A glutamate on one of the target's helices offers a binder two things: a carboxylate for hydrogen bonds and a short hydrocarbon stem to lean on. The target is an enterobacterial type VI secretion system protein with an ImpA family N-terminal domain, and the binder is a nanobody, numbered sequentially. Every structure and every change in binding here comes from computation, with nothing measured at the bench.

Here is the target: MHDEQILQVRTGGDPRSLPQFTALRDEMNKLTHPACPDIDWKQAEKLSLSLFEINGVELQTGAWYTLARSHLAQVSGLNEGLAILAAVLSYQWAQFWPQPVHARAEILSGLFQRV

And here is the starting nanobody: QVQLQESGGGLVQAGGSLRLSCAASGGTSRPLSMAWFRQAPGKAREFAAGIGVFTGSTDYEDSVKGRFTISRDNAKNTMYLQMNSLKPEDTAVYYCAARGLFYPRLPGGEDGYYYWGKGTQVTVSS

Structure prediction before any mutation:
Amino acid sequence: MHDEQILQVRTGGDPRSLPQFTALRDEMNKLTHPACPDIDWKQAEKLSLSLFEINGVELQTGAWYTLARSHLAQVSGLNEGLAILAAVLSYQWAQFWPQPVHARAEILSGLFQRV
Amino acid sequence: QVQLQESGGGLVQAGGSLRLSCAASGGTSRPLSMAWFRQAPGKAREFAAGIGVFTGSTDYEDSVKGRFTISRDNAKNTMYLQMNSLKPEDTAVYYCAARGLFYPRLPGGEDGYYYWGKGTQVTVSS
């Protein structure tokens, strides 16, 4: 643990009213679609970054970003996404949406089942 | 870290035009927004124009609206400022700035731009 590695991200609130989140959620719903449609991981990445820009980082988008990066850039992409989540979970736990611990656990469990 | 390099400054007559460029390179931190700031002689540095890297949303200081246009070429990772109808009051050093996803723990840190270019001089003669 080095002092120069203590960084923050701008945390965000509830993204569900944002059109970018609706579009991202619709793309990520393909993960459980019985027809197994192809996922546009580049679009998922772009939508996630747009949400980070306008809303800040919240856990669901952070998790979806991490998944998209792992598909686009394998271990390097996974590491990038995990760094974002680590900053939020380690240093900003009280600040980010969603607040309920059960909701947070479900989001993280979903991510780790798929990476 | 993100490195920013401005170019395109120079001397121009009032009413003329210039286009500034800011090339972004390096770093593991991806910029989320970029902006042009300017500092006239004897004055504080001020925001001139900004652009969201992924949304494309733009914002302008009132004194430059309609005359300046900010744009970005994502493939080249380069931001531009087209400056038209230049006035002597536009004379300043123009700085490219960027705000990334991560920021250090500092007072007011989340509000700031942490990556800055060296600046390029724009001089508008009357």
């Amino acid at each position: 643990m080095h002092d120069e590695q203590i960084l923050q991200v701008r945390t965000g609130g509830d993204p569900r009213s944002l059109p970018q989140f609706t579009a991202l959620r619709d793309e990520m719903n393909k993960l459980t679609h019985p027809a197994c449609p192809d996922i546009d991981w580049k679009q998922a990445e772009k939508l996630s970054l747009s949400l980070f820009e306008i809303n800040g980082v919240e856990l669901q988008t952070g998790a979806w970003y991490t998944l998209a990066r792992s598909h686009l850039a394998q271990v390097s992409g996974l590491n990038e996404g995990l760094a974002i989540l680590a900053a939020v979970l380690s240093y900003q736990w009280a600040q980010f949406w969603p607040q309920p611990v059960h909701a947070r656990a479900e989001i993280l469990s979903g991510l780790f089942q798929r990476v | 870290q993100v490195q920013l390099q401005e170019s395109g400054g120079g001397l121009v007559q009032a009413g003329g035009s210039l286009r500034l460029s800011c090339a972004a390179s390096g770093g593991t931190s991806r910029p989320l927004s970029m902006a042009w700031f300017r500092q006239a002689p004897g004055k504080a540095r001020e925001f001139a124009a900004g652009i969201g890297v992924f949304t494309g949303s733009t914002d302008y200081e009132d004194s430059v609206k309609g005359r300046f246009t900010i744009s970005r070429d994502n493939a080249k990772n380069t931001m531009y400022l087209q400056m038209n109808s230049l006035k002597p009051e536009d004379t300043a050093v123009y700085y490219c700035a960027a705000r990334g996803l991560f920021y250090p723990r500092l007072p007011g840190g989340e509000d700031g731009y942490y990556y800055w270019g060296k600046g390029t001089q724009v001089t508008v003669s009357s």

That glutamate is E53, and the binder's CDR2 meets it through F54 and T55. In CDR1, R30 forms a salt bridge with target E45, while L32 rests on target F52 and E53. CDR3 sets L101 and F102 against a hydrophobic patch around target I84, and Y103 along the target's Q8 loop. This is our initial working design.

We begin with F to L at position 102 and Y to R at position 103, which make for a binder predicted to be about unchanged. Leucine still reaches target L7 and A83 but loses V9 and I84. Arginine gives up the tyrosine's packing yet retains the backbone hydrogen bond to target Q8. We keep the starting design.

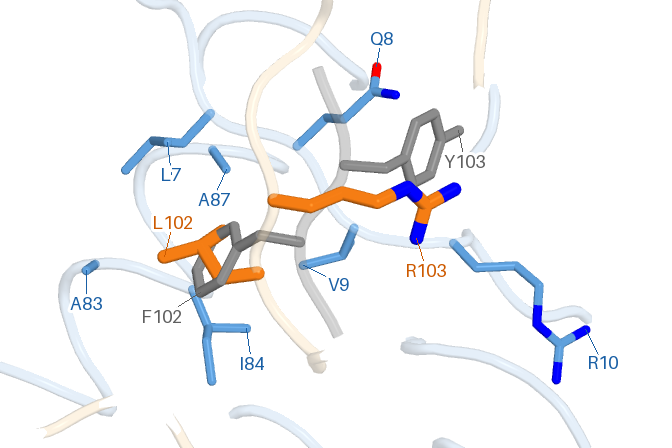
F to L at 102 and Y to R at 103 near target L7, Q8, V9 and I84, with old side chains gray, new ones orange and target residues blue. The close-ups each come from a single predicted structure, whose polar contacts are dashed; some don't hold up in repeat predictions, and the text doesn't count them.

The variant with Y to S at position 103 and R to T at position 105 is a weaker predicted binder. The backbone bond to target Q8 survives, but serine no longer covers Q8 through R10, and threonine drops target I6 and Y91. Those losses together may explain it.

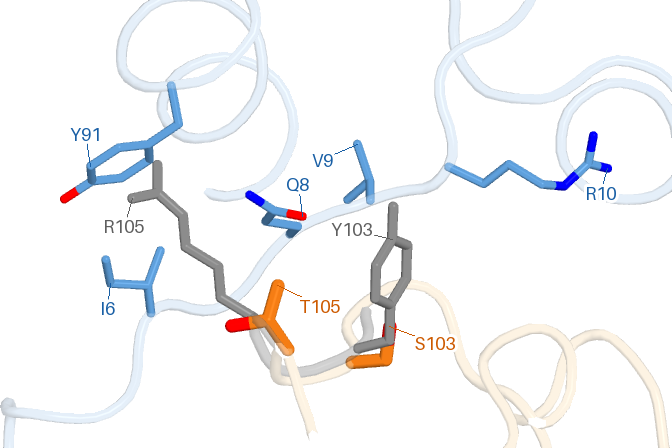
Y to S at 103 and R to T at 105, with target I6, Q8, R10 and Y91.

With L to F at position 101, Y to L at position 103 and P to G at position 104, predicted binding is greatly reduced. No reliable pose emerges, so we cannot tell which of these CDR3 replacements is responsible.

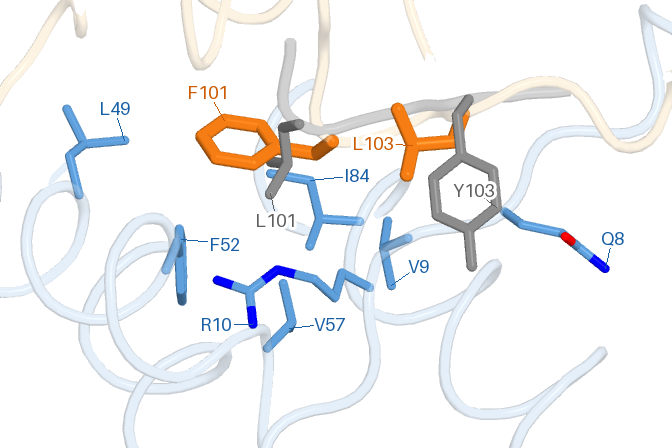
L to F at 101 and Y to L at 103, with target Q8, F52 and I84.

Take R to K at position 30, F to Y at position 54 and Y to W at position 103: the modelled binding is far looser. Each replacement looks conservative, but together they alter contact residues in all three loops, and the pose becomes uncertain.

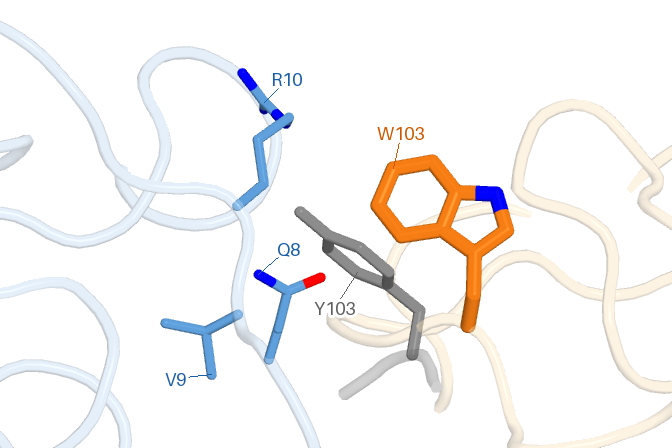
Y to W at 103, laid onto the earlier design's pose beside target Q8, V9 and R10.

Relative to the working design, L to I at position 101 seems to favor the predicted complex. Both side chains sit against target F52 and I84, so the contacts alone don't explain the gain. Perhaps isoleucine's earlier branch fits this hydrophobic patch better. We carry it forward.

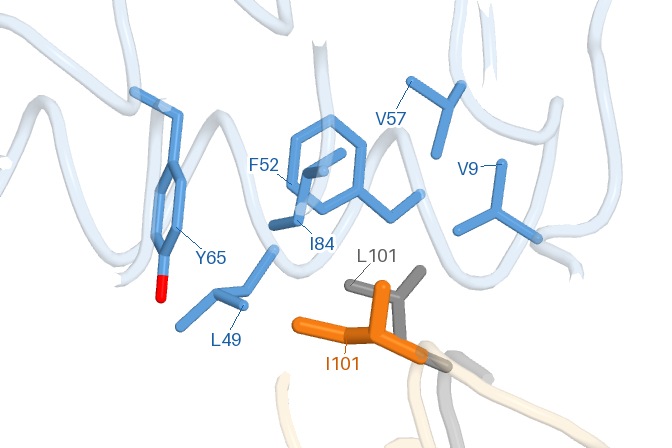
L to I at 101, among target L49, F52, Y65 and I84.

With R to S at position 105, the binder is expected to grip about the same. Packing on target Q8 gives way to a backbone hydrogen bond with I6, suggesting that the long, charged side chain is dispensable. The working design stays.

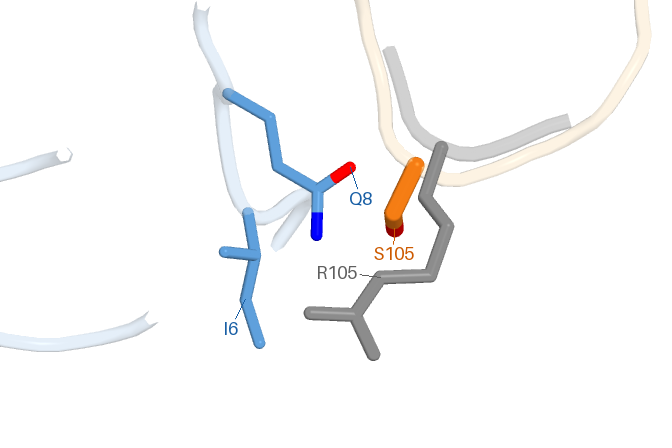
R to S at 105, beside target I6 and Q8.

L to N at position 32 and F to V at position 102 make for a far worse predicted binder. Polar asparagine loses target L49 and F52, the smaller valine loses V9 and A83, and the pose shifts. Thinning two hydrophobic contacts at once is the likely cost.

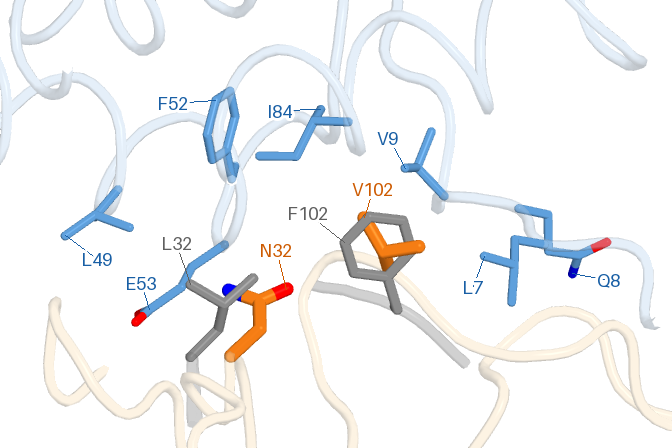
L to N at 32 and F to V at 102, with target V9, L49, F52 and I84.

The variant with T to S at position 55 and P to V at position 104 is a stronger predicted binder, and becomes the working design. Serine sheds threonine's packing but preserves the hydrogen bonds to target E53. Valine, like the proline, only grazes the target, so the source of the gain is unclear.

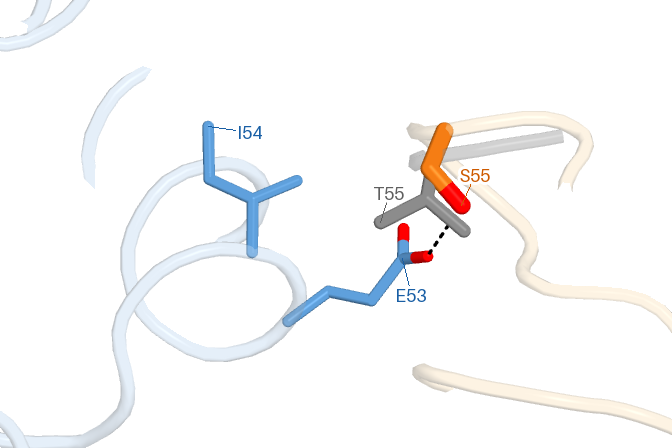
T to S at 55 near target E53 and I54, with the old binder laid onto the new pose.

With F to T at position 54, predicted binding falls sharply. Threonine adds a hydrogen bond to target E53 but loses the ring's packing on L49 and E53. Covering this helix face apparently matters more than an extra polar bond.

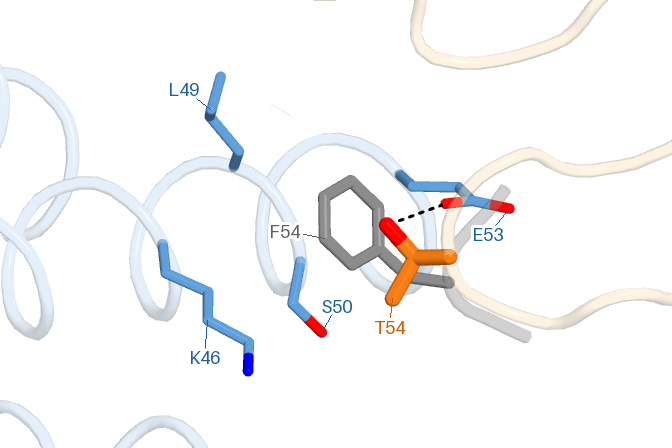
F to T at 54, facing target L49, S50 and E53.

Now S to N at position 33 and R to G at position 105: the modelled binding is much looser. Neither original residue made much contact, yet the pose shifts, and binder L32 and I101 both leave target F52. A new backbone bond from the glycine to target I6 evidently doesn't compensate.

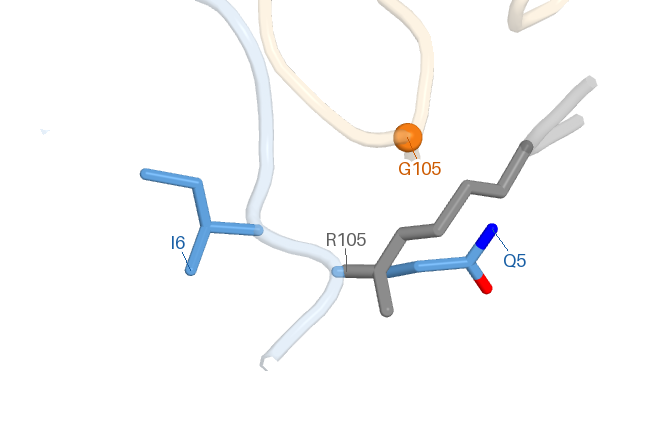
R to G at 105 near target Q5 and I6, with the old binder laid onto the new pose.

Together, S to R at position 57, L to G at position 106 and Y to A at position 114 seem to favor the computed complex. None of these positions steadily touches the target, before or after. Binder R105 gains a hydrogen bond and packing with target Q8, so the effect may come indirectly, through loop shape. All three join the working design.

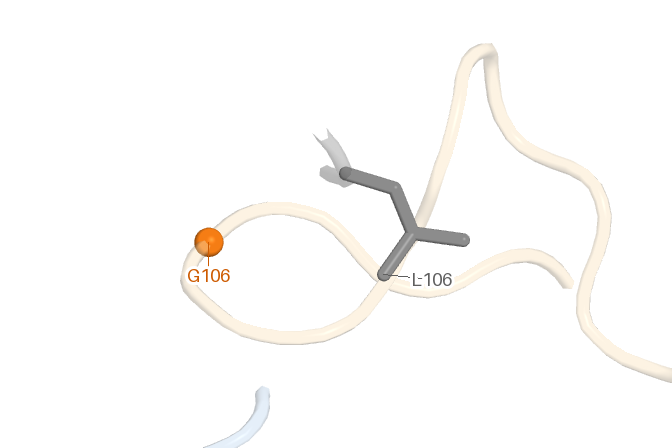
L to G at 106, with the old binder laid onto the new pose and no target residue close enough to draw.

With R to K at position 30, G to I at position 52 and F to N at position 54, the expected grip is far worse. No dependable pose remains. In the working design, R30 now forms a salt bridge with target E80 and a hydrogen bond with Y65, and F54 covers target L49, so several contacts are at risk together.

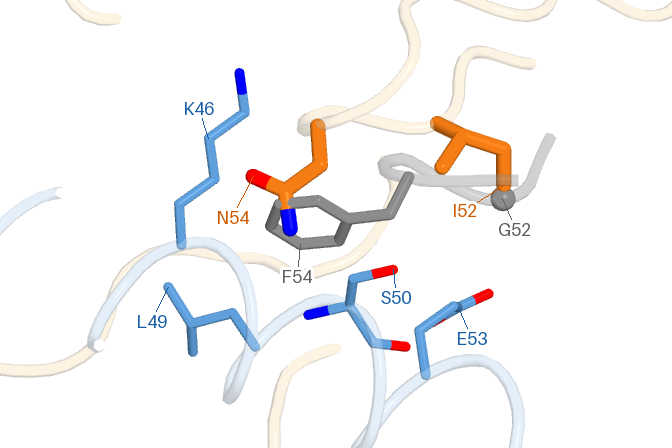
G to I at 52 and F to N at 54, with target L49, S50 and E53.

R to Q at position 30 and I to Y at position 101 make for a much worse predicted binder. Tyrosine keeps much of the packing and adds hydrogen bonds to target E80 and R10. Neutral glutamine, though, holds none of arginine's contacts, which may outweigh those additions.

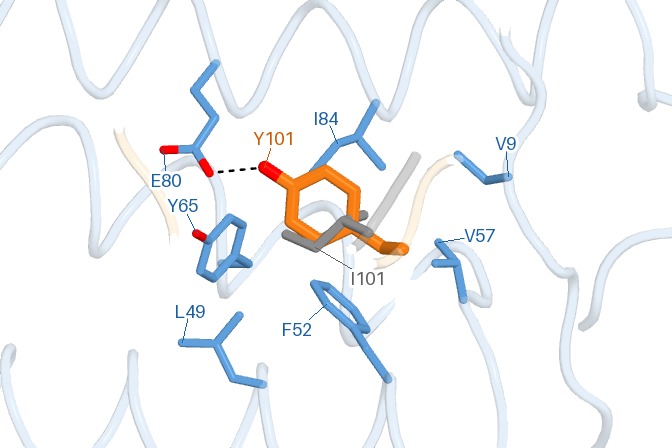
I to Y at 101, among target L49, F52, E80 and I84.

On the current working design, F to T at position 54 again gives a far weaker predicted binder. This time threonine reaches target L49 as well as S50, and hydrogen bonds to E53 without packing on it. Simply touching the helix seems no substitute for a broad ring.

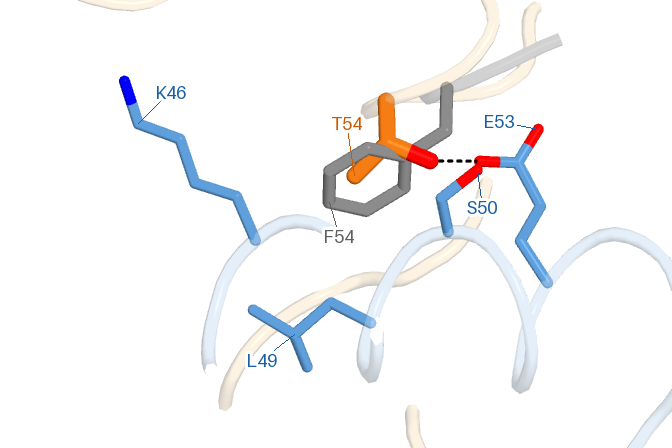
F to T at 54, beside target K46, L49, S50 and E53.

With L to F at position 32 and G to D at position 52, predicted binding is greatly reduced. There is no trustworthy pose to read. The ring might crowd target F52, or the aspartate might repel target E53.

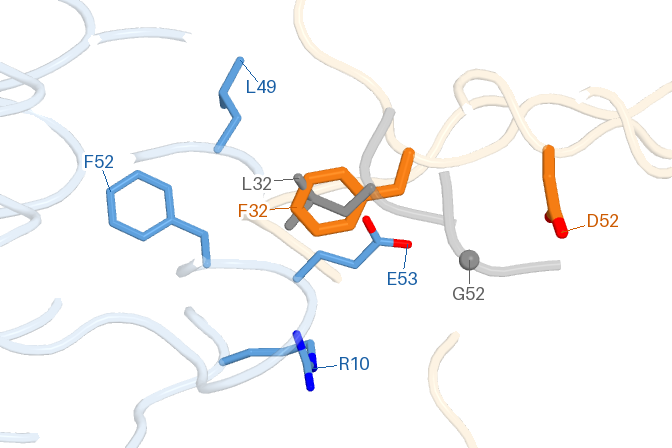
L to F at 32 and G to D at 52, with target L49, F52 and E53.

Consider T to S at position 28 and G to V at position 52: the modelled binding is far looser. Position 28 has no steady contact either way. Valine presses on target E53, while binder F54 and S55 lose their backbone bonds to it. The glycine probably leaves room for that glutamate.

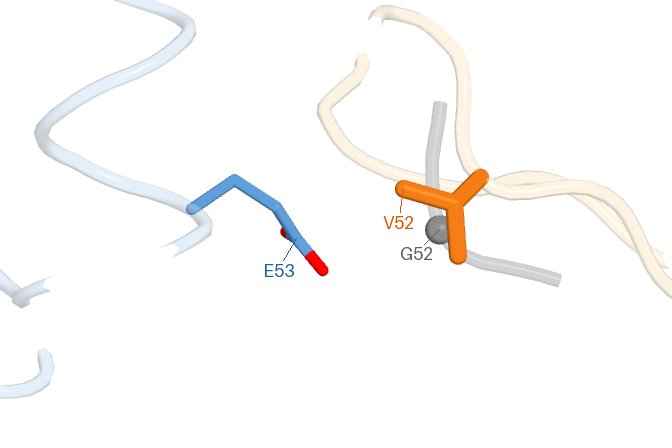
G to V at 52, against target E53.

Y to G at position 103 and R to G at position 105 seem to favor the predicted complex. Both positions give up their hydrogen bonds and packing with the target's Q8 loop, and binder V104 moves from Q5 onto Q8 and V9. Flanking glycines may let the valine settle there. We adopt both.

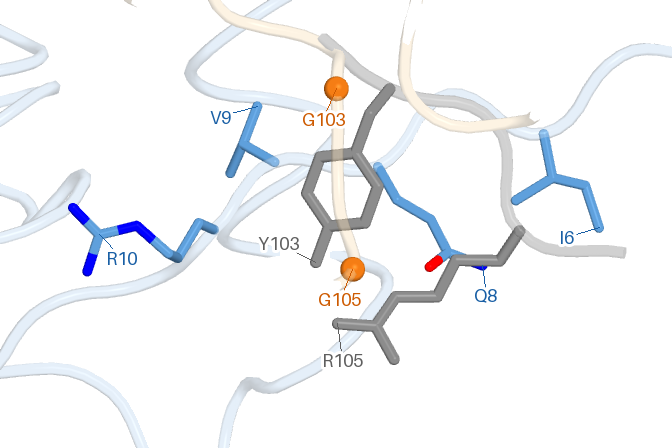
Y to G at 103 and R to G at 105, along target I6, Q8, V9 and R10.

With R to F at position 30 and G to S at position 52, the expected grip is far worse. Phenylalanine holds none of arginine's contacts, including the salt bridge to target E80. Serine does hydrogen bond to target E53, but binder V104 slips off Q8 and V9. We leave this pair behind.

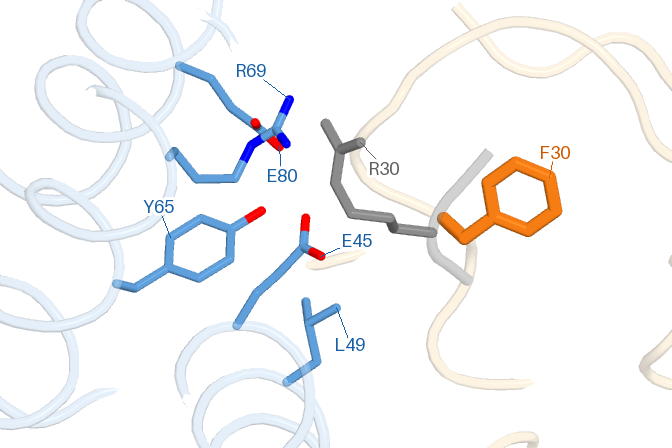
R to F at 30, near target L49, Y65, R69 and E80.

The best design overall therefore carries S55, R57, I101, G103, V104, G105, G106 and A114. It is predicted to bind far better than the start, with a confidently modelled interface.

Its sequence is: QVQLQESGGGLVQAGGSLRLSCAASGGTSRPLSMAWFRQAPGKAREFAAGIGVFSGRTDYEDSVKGRFTISRDNAKNTMYLQMNSLKPEDTAVYYCAARGIFGVGGPGGEDGYAYWGKGTQVTVSS

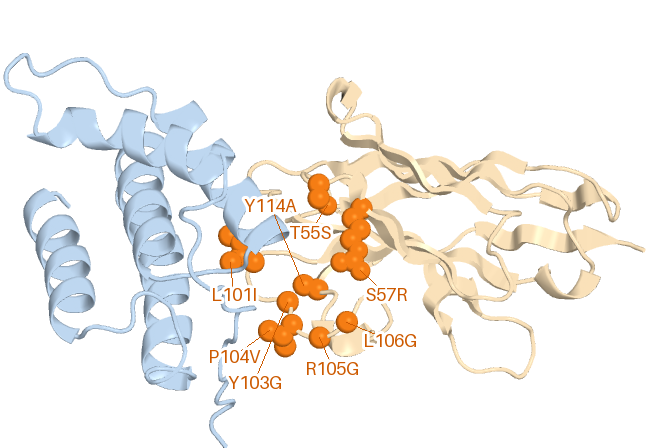
The whole final complex, target pale blue and binder pale orange, with side chains that differ from the start as orange spheres.

So what does this target want? The predictions favor a hydrophobic core on the binder: leucine at 32 and isoleucine at 101 over target L49 and F52, and a phenylalanine ring at 54 along the helix. F102 covers target L7, V9, A83 and I84, though leucine was tolerated in one pairing. Target E53 suits a small hydroxyl at binder position 55 and the space left by glycine at 52. Arginine at 30 reaches target Y65 and E80, despite the like charge of nearby R69. Along the Q8 loop, the predictions favor valine at 104 between two glycines.

They disfavor trading the ring at 54 for a small polar group. Every variant that replaced binder R30, L32 or G52 also fared far worse, although each carried other replacements, so treat those three as positions to leave alone, with their individual contributions unproven.